Designing a minibinder for an XRE-family transcriptional regulator

This site mixes greasy and aromatic side chains with amides and charges, so a binder must cover nonpolar surface without stranding polar groups. The target is a Bacillota transcriptional regulator containing an XRE-family HTH domain. All structures and binding outcomes here are computed, not measured.

Target sequence: MDTINIGKIISDKRKEKGITQEGLANYLGVSKPAVSKWESGQSYPDILLLPVLAAYFDISVDELIGYEPKMTKEDVRKLYHRLAAEFAKEPFDKVYGECEGYLKKYFSCWYLQYQIGLLYLNHCALAGSPDRNEKVLQRAVEVFESVEHSSDDVSLAKQAMQIKAYCYICQQKPAEAIEVLERLSEPVIQSEALLIKAYQLKGDKKKAIEYLQGYTCTSLNALLGTAADFFQLYADQPDRMDQYYDIYIKLIDIFEIEQLFSGGLYTIYLVAASVYVIQERNEKALDVLDRYVDLAKRNARKDFTLHGSRIFDSLDEYLKTIDVETLAPRSPEVIWRDIKNIVSDNPAFRPLEKEARFQKIKRSLQELLSQKDE

Starting binder, the first lead: MRRSSSFSLRLLFRSREGAGNLAKYNLRKNRELAESGKGDKKKALIFFAMAAEVFFIFNFFSF

Predicted starting complex, target first:
Amino acid sequence: MDTINIGKIISDKRKEKGITQEGLANYLGVSKPAVSKWESGQSYPDILLLPVLAAYFDISVDELIGYEPKMTKEDVRKLYHRLAAEFAKEPFDKVYGECEGYLKKYFSCWYLQYQIGLLYLNHCALAGSPDRNEKVLQRAVEVFESVEHSSDDVSLAKQAMQIKAYCYICQQKPAEAIEVLERLSEPVIQSEALLIKAYQLKGDKKKAIEYLQGYTCTSLNALLGTAADFFQLYADQPDRMDQYYDIYIKLIDIFEIEQLFSGGLYTIYLVAASVYVIQERNEKALDVLDRYVDLAKRNARKDFTLHGSRIFDSLDEYLKTIDVETLAPRSPEVIWRDIKNIVSDNPAFRPLEKEARFQKIKRSLQELLSQKDE
Amino acid sequence: MRRSSSFSLRLLFRSREGAGNLAKYNLRKNRELAESGKGDKKKALIFFAMAAEVFFIFNFFSF
């Protein structure tokens, strides 16, 4: 049977407000000795004073009495999807207020806190103005800080640190992101690399090959993920930009990445084309955008499905082992619209607007999108 | 089942609408920085890349 610790909570909250026991007693219409006895645990406040105390301290009655409501992970997952749907349909402030209510009520349910932080990060753009968007994003940071510092689940705390760092990058606070990320400790060797060796020693060649191909594919994805960073960092060195672009194009061809996961190639081409525009090398930018359009055309009738390929012919078995979803988290209709709009409507390509080749590229993407809308 | 401690952009999203909204946030930052008329082109490009990454995420990716 848990002991109610209201006395410590009253004492802590009173001190936070900077008032004396006598000051609190006068506000409540009770004697100073009564407050003193409450704080020392010798007596409890009259039940009728609990709402007054909670309101005065701006906390819930549950928080005041130390009651810690819990939610199962499944209940949290269902709540997340309901609130996400509400953000799409209801006024932002209504749903935001509902989220704040859940944060207050389930103040020590760190998985719920984390998921509400994700809702804020993912929906802050709906708040109606840049200033309001930033306030919601900053609120998400505060929520992730609470999870980081208070969760006894080490994995959840580390995830909160990583998402907080992502929020700092979005806020253009690089020093804060660096401080958080450099504190994170990571193993030198990924467990998949050791599993390949362990399954070889065990004589299980089939499993060894599955983990080998999975780890190789994960490593390729990480390597391809650095392409945009190389292009950006070497944007002021055209010869080095060309060298890295050529390297990544060859990697894509050698490993037949298009057959494996073509979605990441759009990012590589978009950033490369943007860098060539910054360098005022419009013909090269248009050459890259032609590759972008050709990729979209070749994949127009395909699903956005993660699957094995000729080179990675055991990957499908590996994916079953790690229990991951193979579908993109976004609908095909939205993905295809974005493939067109990020080229047609983005400032990065504005210097190309007078180029006849660019107008042809935009028409090609619009025609492709019109075919998908049937 | 827990498989890796590596950061994954998949952790950011539990809904298709959420991924779209975060990509729009990054594109708005890209446009704001591009329109500033100062040497913010490098920052604009970072937010352009971040938006593109969000648009094209698969579960398999970890970086």
């Amino acid at each position: 049977m848990d002991t109610i610790n209201i006395g410590k909570i009253i004492s802590d909250k009173r001190k936070e407000k900077g008032i004396t026991q006598e000051g609190l007693a006068n506000y409540l219409g009770v004697s100073k000795p009564a407050v003193s006895k409450w704080e020392s645990g010798q007596s409890y406040p009259d039940i009728l004073l609990l709402p007054v105390l909670a309101a005065y301290f701006d906390i819930s009655v549950d928080e005041l009495i130390g009651y810690e409501p819990k939610m199962t992970k499944e209940d949290v997952r269902k709540l997340y999807h309901r609130l996400a749907a509400e953000f799409a349909k209801e006024p932002f402030d209504k749903v935001y207020g509902e989220c704040e209510g859940y944060l207050k009520k389930y103040f020590s349910c760190w998985y719920l806190q984390y998921q509400i932080g994700l809702l804020y990060l993912n929906h802050c753009a709906l708040a109606g103005s840049p200033d309001r968007n930033e306030k919601v994003l900053q609120r998400a940071v505060e929520v992730f800080e609470s999870v980081e510092h208070s969760s006894d689940d080490v994995s959840l705390a580390k995830q909160a640190m990583q998402i907080k760092a992502y929020c700092y990058i979005c806020q253009q606070k690089p020093a804060e992101a660096i401080e958080v990320l450099e504190r994170l400790s990571e193993p030198v060797i990924q467990s998949e690399a050791l599993l390949i060796k362990a399954y070889q020693l065990k004589g299980d060649k089939k499993k060894a090959i599955e983990y080998l191909q999975g780890y190789t594919c994960t490593s390729l994805n990480a390597l391809l993920g650095t392409a945009a960073d190389f292009f950006q960092l070497y944007a002021d060195q055209p010869d080095r930009m060309d060298q890295y672009y050529d390297i990544y194009i060859k990697l894509i061809d050698i490993f037949e990445i298009e057959q494996l996961f073509s979605g990441g190639l759009y990012t590589i081409y978009l950033v490369a084309a943007s860098v060539y525009v910054i360098q005022e090398r419009n013909e090269k930018a248009l050459d890259v955008l032609d590759r972008y359009v050709d990729l979209a055309k070749r994949n127009a009738r395909k699903d956005f499905t993660l699957h094995g390929s000729r080179i990675f012919d055991s990957l499908d078995e590996y994916l079953k082992t790690i229990d991951v979803e193979t579908l993109a988290p976004r609908s095909p209709e939205v993905i295809w619209r974005d493939i067109k709009n990020i080229v047609s409507d983005n400032p990065a390509f504005r210097p190309l607007e007078k180029e006849a080749r660019f107008q042809k590229i935009k028409r090609s993407l619009q025609e492709l999108l019109s075919q998908k809308d049937e | 089942m827990r498989r890796s401690s590596s950061f994954s952009l998949r952790l950011l999203f539990r809904s298709r609408e959420g991924a779209g909204n975060l990509a729009k946030y990054n594109l708005r930052k890209n446009r704001e920085l591009a329109e500033s008329g100062k040497g913010d082109k490098k920052k604009a490009l970072i937010f352009f890349a971040m938006a593109a990454e969000v648009f094209f995420i698969f579960n398999f990716f970890s970086f």

Every substitution is made in the binder, and each variant is compared with the current lead, which stays unless beaten.

1. Gly18 grazes target Asn122 and His123, Leu22 rests on target Tyr166, and Phe58 on target Ala328. Does changing glycine 18 to alanine, leucine 22 to alanine and phenylalanine 58 to leucine weaken the interaction? Prediction: Yes, greatly. No reliable pose emerges; crowding or lost packing could be responsible.

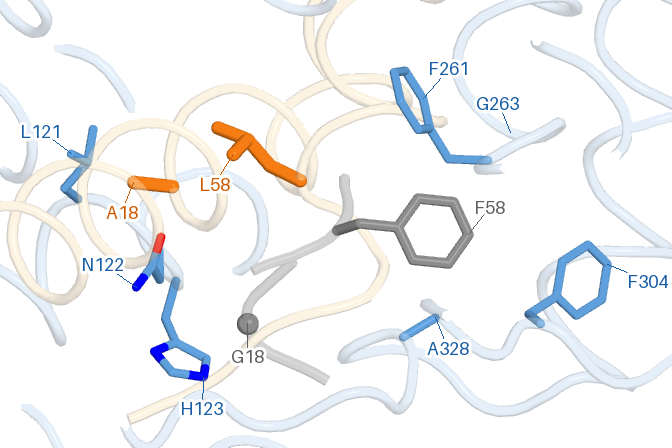
Glycine 18 to alanine and phenylalanine 58 to leucine (old gray, new orange), with target Asn122, His123 and Ala328 (blue). The close-ups each come from a single predicted structure, whose polar contacts are dashed; the text counts only contacts that most of the models share.

2. Arg16 and Phe55 contact target Arg330, while Tyr25 hydrogen-bonds to target Glu134. How do arginine 16 to asparagine, tyrosine 25 to alanine and phenylalanine 55 to tyrosine affect affinity? Prediction: Affinity falls sharply. The binder's placement becomes uncertain, with loss of the Tyr25 ring one possible cause.

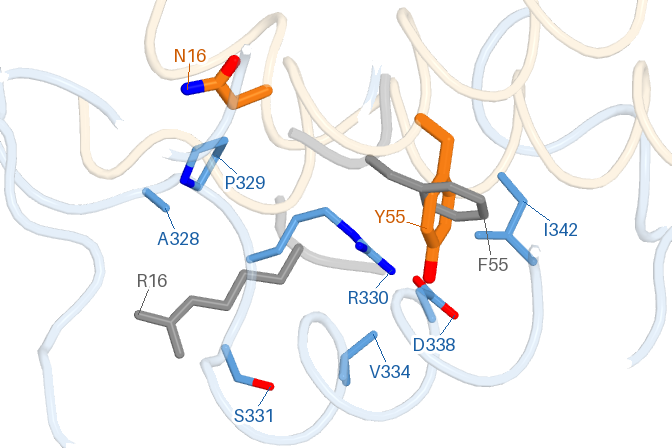
Arginine 16 to asparagine and phenylalanine 55 to tyrosine, with target Arg330 and Asp338.

3. Tyr25 lies against target Cys124, Leu137 and Cys170; Ala49 and Val54 hardly reach the target. Which way, if any, do tyrosine 25 to methionine, alanine 49 to tryptophan and valine 54 to aspartate move binding? Prediction: Steeply downward. Without a dependable pose, the lost ring, added bulk and new charge all remain suspects.

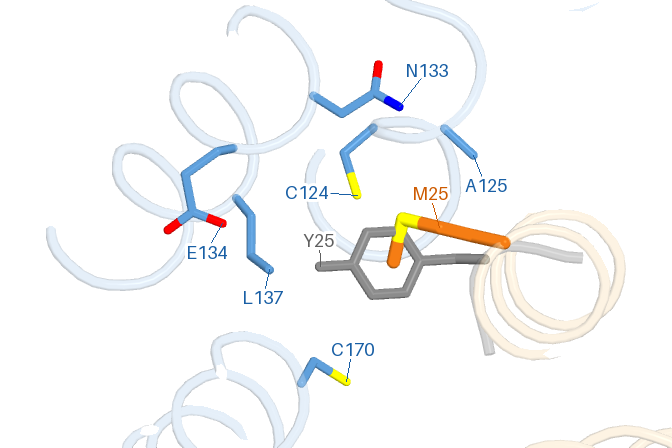
Tyrosine 25 to methionine, with target Cys124, Glu134 and Leu137.

4. Asn21 meets target His123 and Leu126, and Phe55 target Asp338 and Ile342. Is asparagine 21 to serine with phenylalanine 55 to histidine a gain or a loss? Prediction: Seemingly a large loss. No convincing complex forms, perhaps because smaller side chains cover less surface.

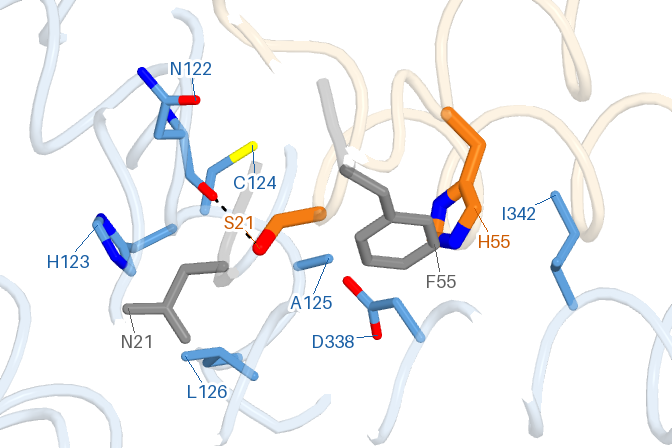
Asparagine 21 to serine and phenylalanine 55 to histidine, with target Leu126 and Ile342.

5. Arg16 lies along target Pro329 to Ser331, and Arg31 hydrogen-bonds to target Asp345's backbone. Do arginine 16 to alanine and arginine 31 to lysine weaken the interaction? Prediction: No, it is essentially unaffected. Ala16 still meets target Pro329 and Arg330; Lys31 loses the bond but keeps target Pro347. Neither guanidinium appears essential.

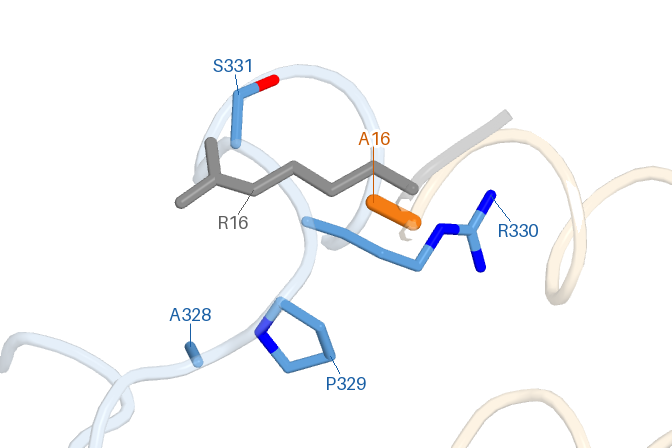
Arginine 16 to alanine, with target Pro329 and Arg330.

6. Ala52 sits against target Thr267, hydrogen-bonding through its own backbone. What does alanine 52 to asparagine do to affinity? Prediction: Affinity decreases greatly. This substitution alone leaves no trustworthy pose, suggesting too little room for a larger, polar group.

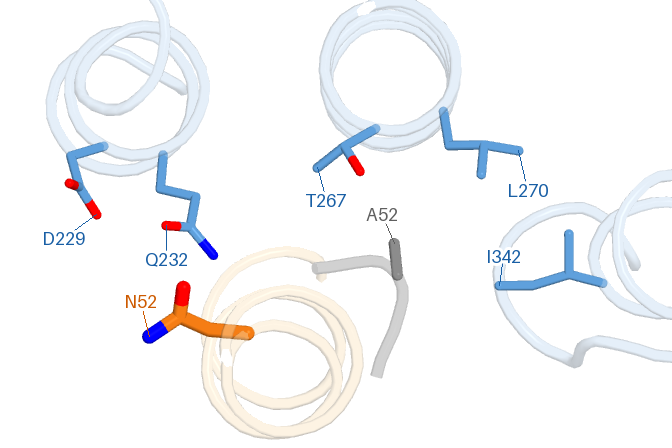
Alanine 52 to asparagine, with target Thr267 and Leu270.

7. Phe58 touches target Ala328. In what direction, if any, does phenylalanine 58 to tyrosine move binding? Prediction: Upward, making this the current lead. Tyr58 has no persistent partner, but binder Phe56 gains target Leu270 and binder Phe60 gains target Gly263 and Tyr266, while some other contacts lapse. The benefit may be indirect, through resettling of the binder's second helix.

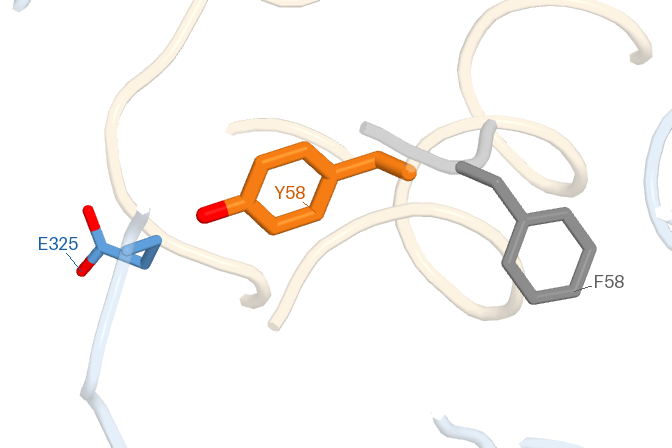
Phenylalanine 58 to tyrosine, with target Glu325.

8. Arg2 skims target Ile322, and Phe55 leans on target Asp338. Is arginine 2 to lysine with phenylalanine 55 to tyrosine a gain or a loss? Prediction: Seemingly a loss. Lys2 holds no lasting contact and Tyr55 keeps the same partner, so the contacts offer little explanation.

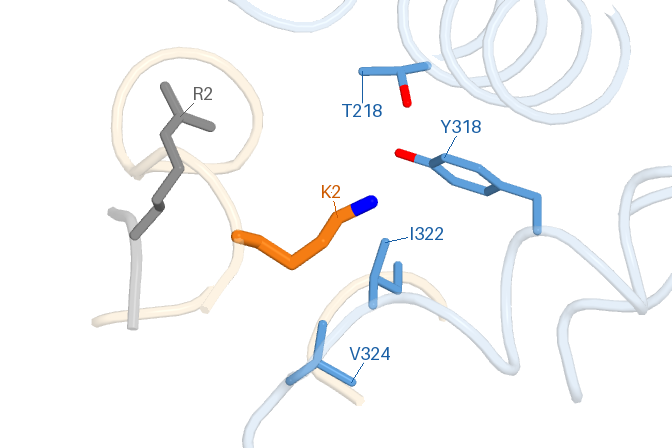
Arginine 2 to lysine, with target Tyr318 and Ile322.

9. Asn21 contacts target Leu126, Phe47 target Cys170 and Gln172, and Phe56 target Tyr266 and Leu270. Do asparagine 21 to threonine, phenylalanine 47 to leucine and phenylalanine 56 to tryptophan weaken the interaction? Prediction: Yes, severely. The binder cannot be placed reliably, and any of these shape changes might spoil the fit.

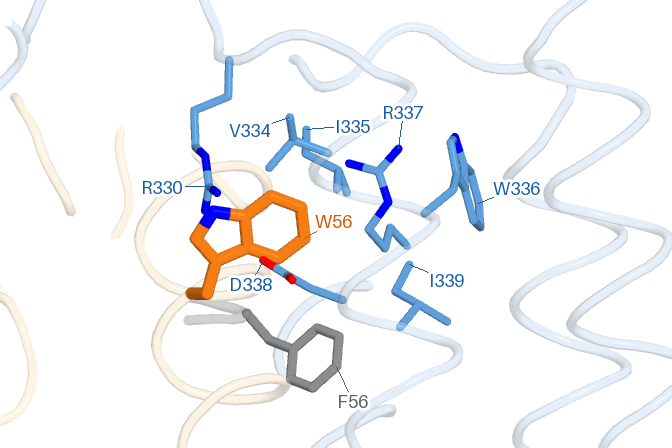
Phenylalanine 56 to tryptophan, with target Ile335 and Ile339.

10. Asn59 brushes target Phe304, Arg330 and Ile335. How does asparagine 59 to tyrosine affect affinity? Prediction: Affinity drops steeply. No clear pose results; possibly this lead's arrangement cannot accommodate the ring.

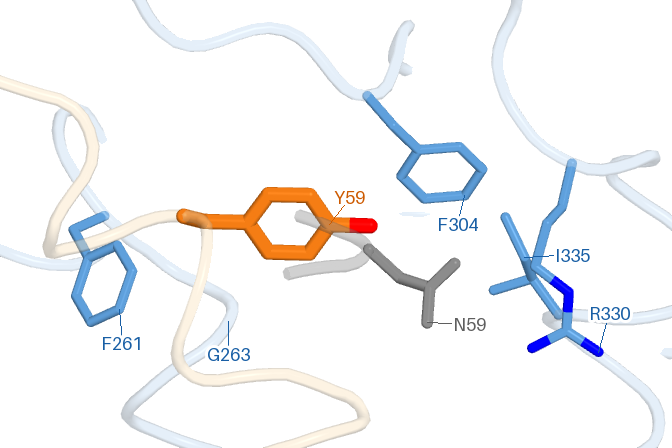
Asparagine 59 to tyrosine, with target Phe304, Arg330 and Ile335.

11. Ser6 and Gly20 lack stable partners, while Asn26 hydrogen-bonds to target Tyr166. Which way, if any, do serine 6 to arginine, glycine 20 to arginine and asparagine 26 to histidine move binding? Prediction: Upward, and all three carry forward. Arg6 grazes target Gln190, Arg20 forms a salt bridge with target Asp338, and His26 keeps the hydrogen bond while adding packing against target Tyr166. Charge pairing and ring contact may both help.

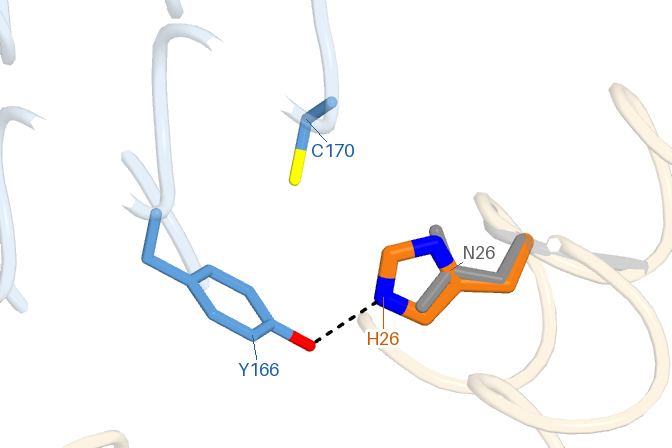
Asparagine 26 to histidine, with target Tyr166 and Cys170.

12. Phe13 skims target Tyr80 and Asn122; Phe56 presses on target Tyr266, Leu270 and Ile339. Is phenylalanine 13 to leucine with phenylalanine 56 to threonine a gain or a loss? Prediction: Seemingly a wash. Leu13 stays marginal, while Thr56 meets target Gly263 and hydrogen-bonds to target Thr267, perhaps offsetting the lost ring.

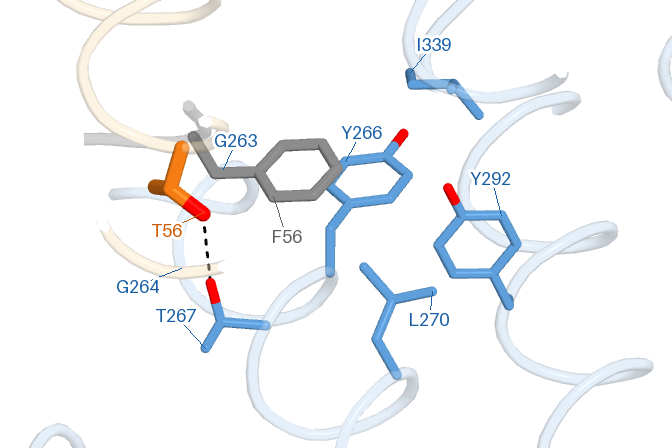
Phenylalanine 56 to threonine, with target Gly263 and Thr267.

13. Arg14, in a loop, rests on target Tyr80 and pairs with target Glu325. Does arginine 14 to lysine weaken the interaction? Prediction: No, it is about the same. Lys14 lies against target Tyr80 and Gln115, so the salt bridge seems dispensable.

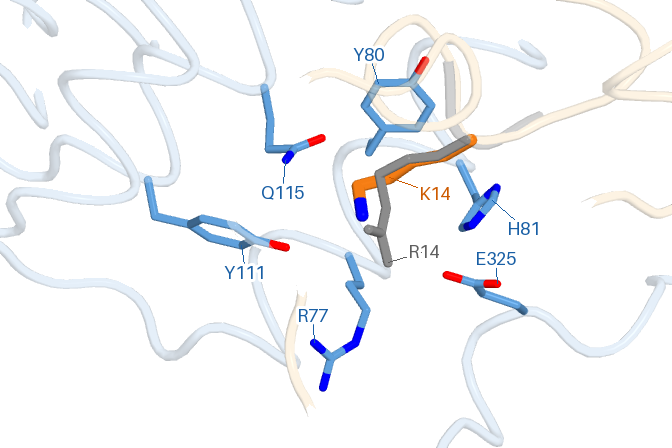
Arginine 14 to lysine, with target Tyr80, Gln115 and Glu325.

14. Asn59 now sits against target Ile335. What does asparagine 59 to tyrosine do to the current lead's affinity? Prediction: Nothing discernible. Tyr59 keeps that contact, though binder Phe61 leaves target Phe304 and Thr305. The contrast with variant 10 suggests that tolerance depends on the rest of the binder.

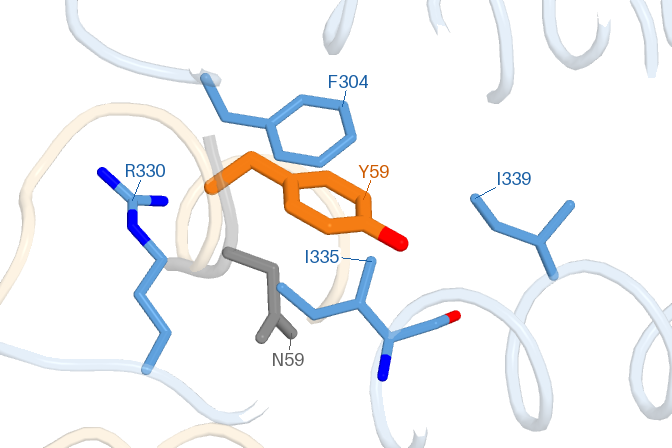
Asparagine 59 to tyrosine, with target Phe304 and Ile335.

15. Ser15 scarcely reaches target Ala84; Arg16 lines target Ala328 to Arg330, hydrogen-bonding to the backbone there. In what direction, if any, do serine 15 to glutamate and arginine 16 to alanine move binding? Prediction: Upward, and both join the current lead. Glu15 meets target His81 and Ala84 and hydrogen-bonds to target His123, which binder Asn21 now also bonds. Ala16 only brushes target Arg330. Glutamate's reach plausibly helps, though neither substitution is tested alone.

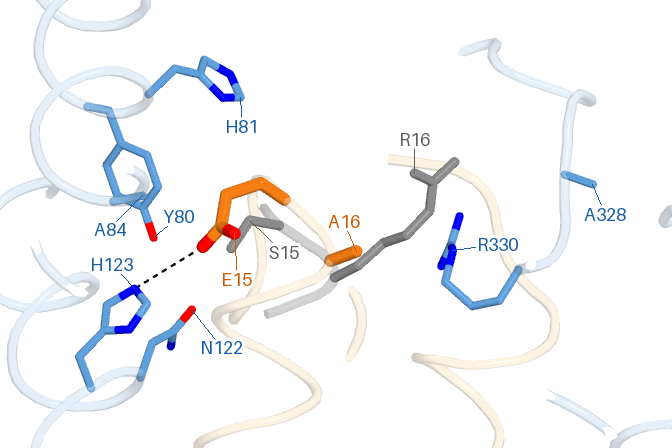
Serine 15 to glutamate and arginine 16 to alanine, with target His81, His123 and Arg330.

16. Glu17 lightly touches target His123. Is glutamate 17 to aspartate a gain or a loss? Prediction: Seemingly neither. Asp17 grazes target Ala88 and His123; shortening a peripheral acid probably matters little.

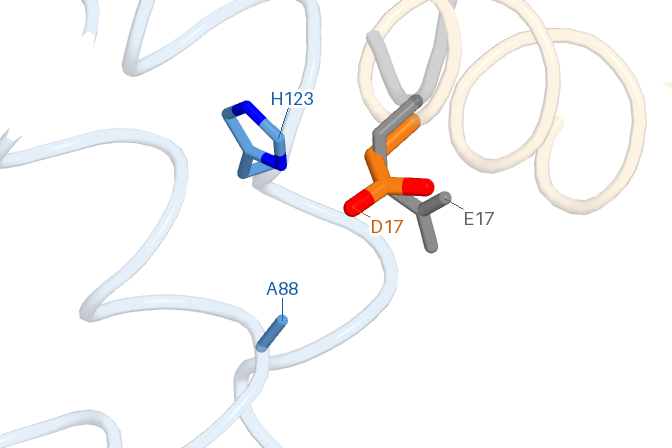
Glutamate 17 to aspartate, with target Ala88 and His123.

17. Leu22 contacts target Tyr166 and shares a backbone hydrogen bond with target Asn122. Phe47 meets target Cys170 and Gln172, and Phe63 target Arg330. Do leucine 22 to isoleucine, phenylalanine 47 to tyrosine and phenylalanine 63 to isoleucine weaken the interaction? Prediction: Yes, greatly. Ile22 settles on target Leu121 and Asn122 without the bond, Tyr47 hydrogen-bonds to target Ile169's backbone, and Ile63 disengages. Binder Tyr25 and Lys29 lose their bonds to target Glu134, suggesting that the first helix shifts.

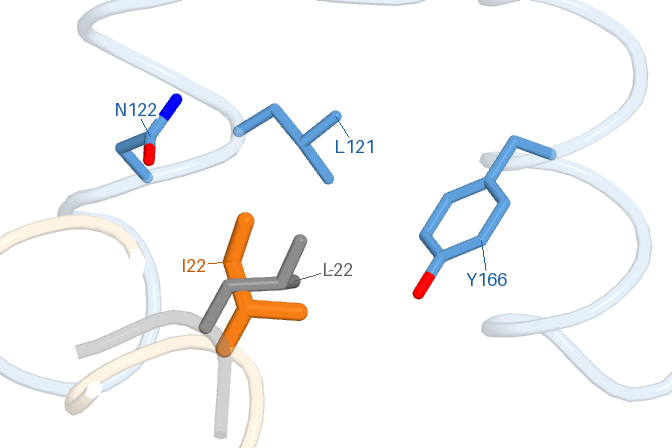
Leucine 22 to isoleucine, with target Leu121, Asn122 and Tyr166.

The best design is variant 15, with a confidently modelled interface and far better predicted binding than the start. Its new residues are Arg6, Glu15, Ala16, Arg20, His26 and Tyr58.

Final sequence: MRRSSRFSLRLLFREAEGARNLAKYHLRKNRELAESGKGDKKKALIFFAMAAEVFFIYNFFSF

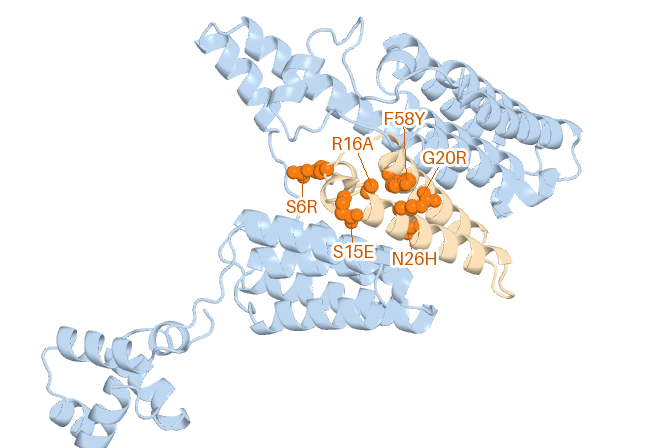
The final complex, target pale blue and binder pale orange, with substituted side chains as orange spheres.

The predictions favor surrounding target Tyr166 with nonpolar binder residues (Phe7, Leu12, Leu22, Met50) and a hydrogen-bonding ring, His26. Polar partners complete this face: binder Glu15 and Asn21 for target His123, and binder Tyr25 and Lys29 for target Glu134.

On the binder's second helix, they favor a small residue at 52, against target Thr267, among aromatics: Phe47 on target Cys170, Phe48 and Phe55 on target Ile342, Phe60 on target Tyr266, and Tyr58, which ultimately contacts target Arg330 and Val334. Binder positions 14, 17 and 31 appear to tolerate swaps that preserve charge.

The predictions argue against asparagine at 52 and for caution with tyrosine at 59. Every variant replacing binder Asn21, Leu22, Tyr25, Phe47 or Phe55 has weaker predicted binding, so these are safest kept, although none is changed in isolation.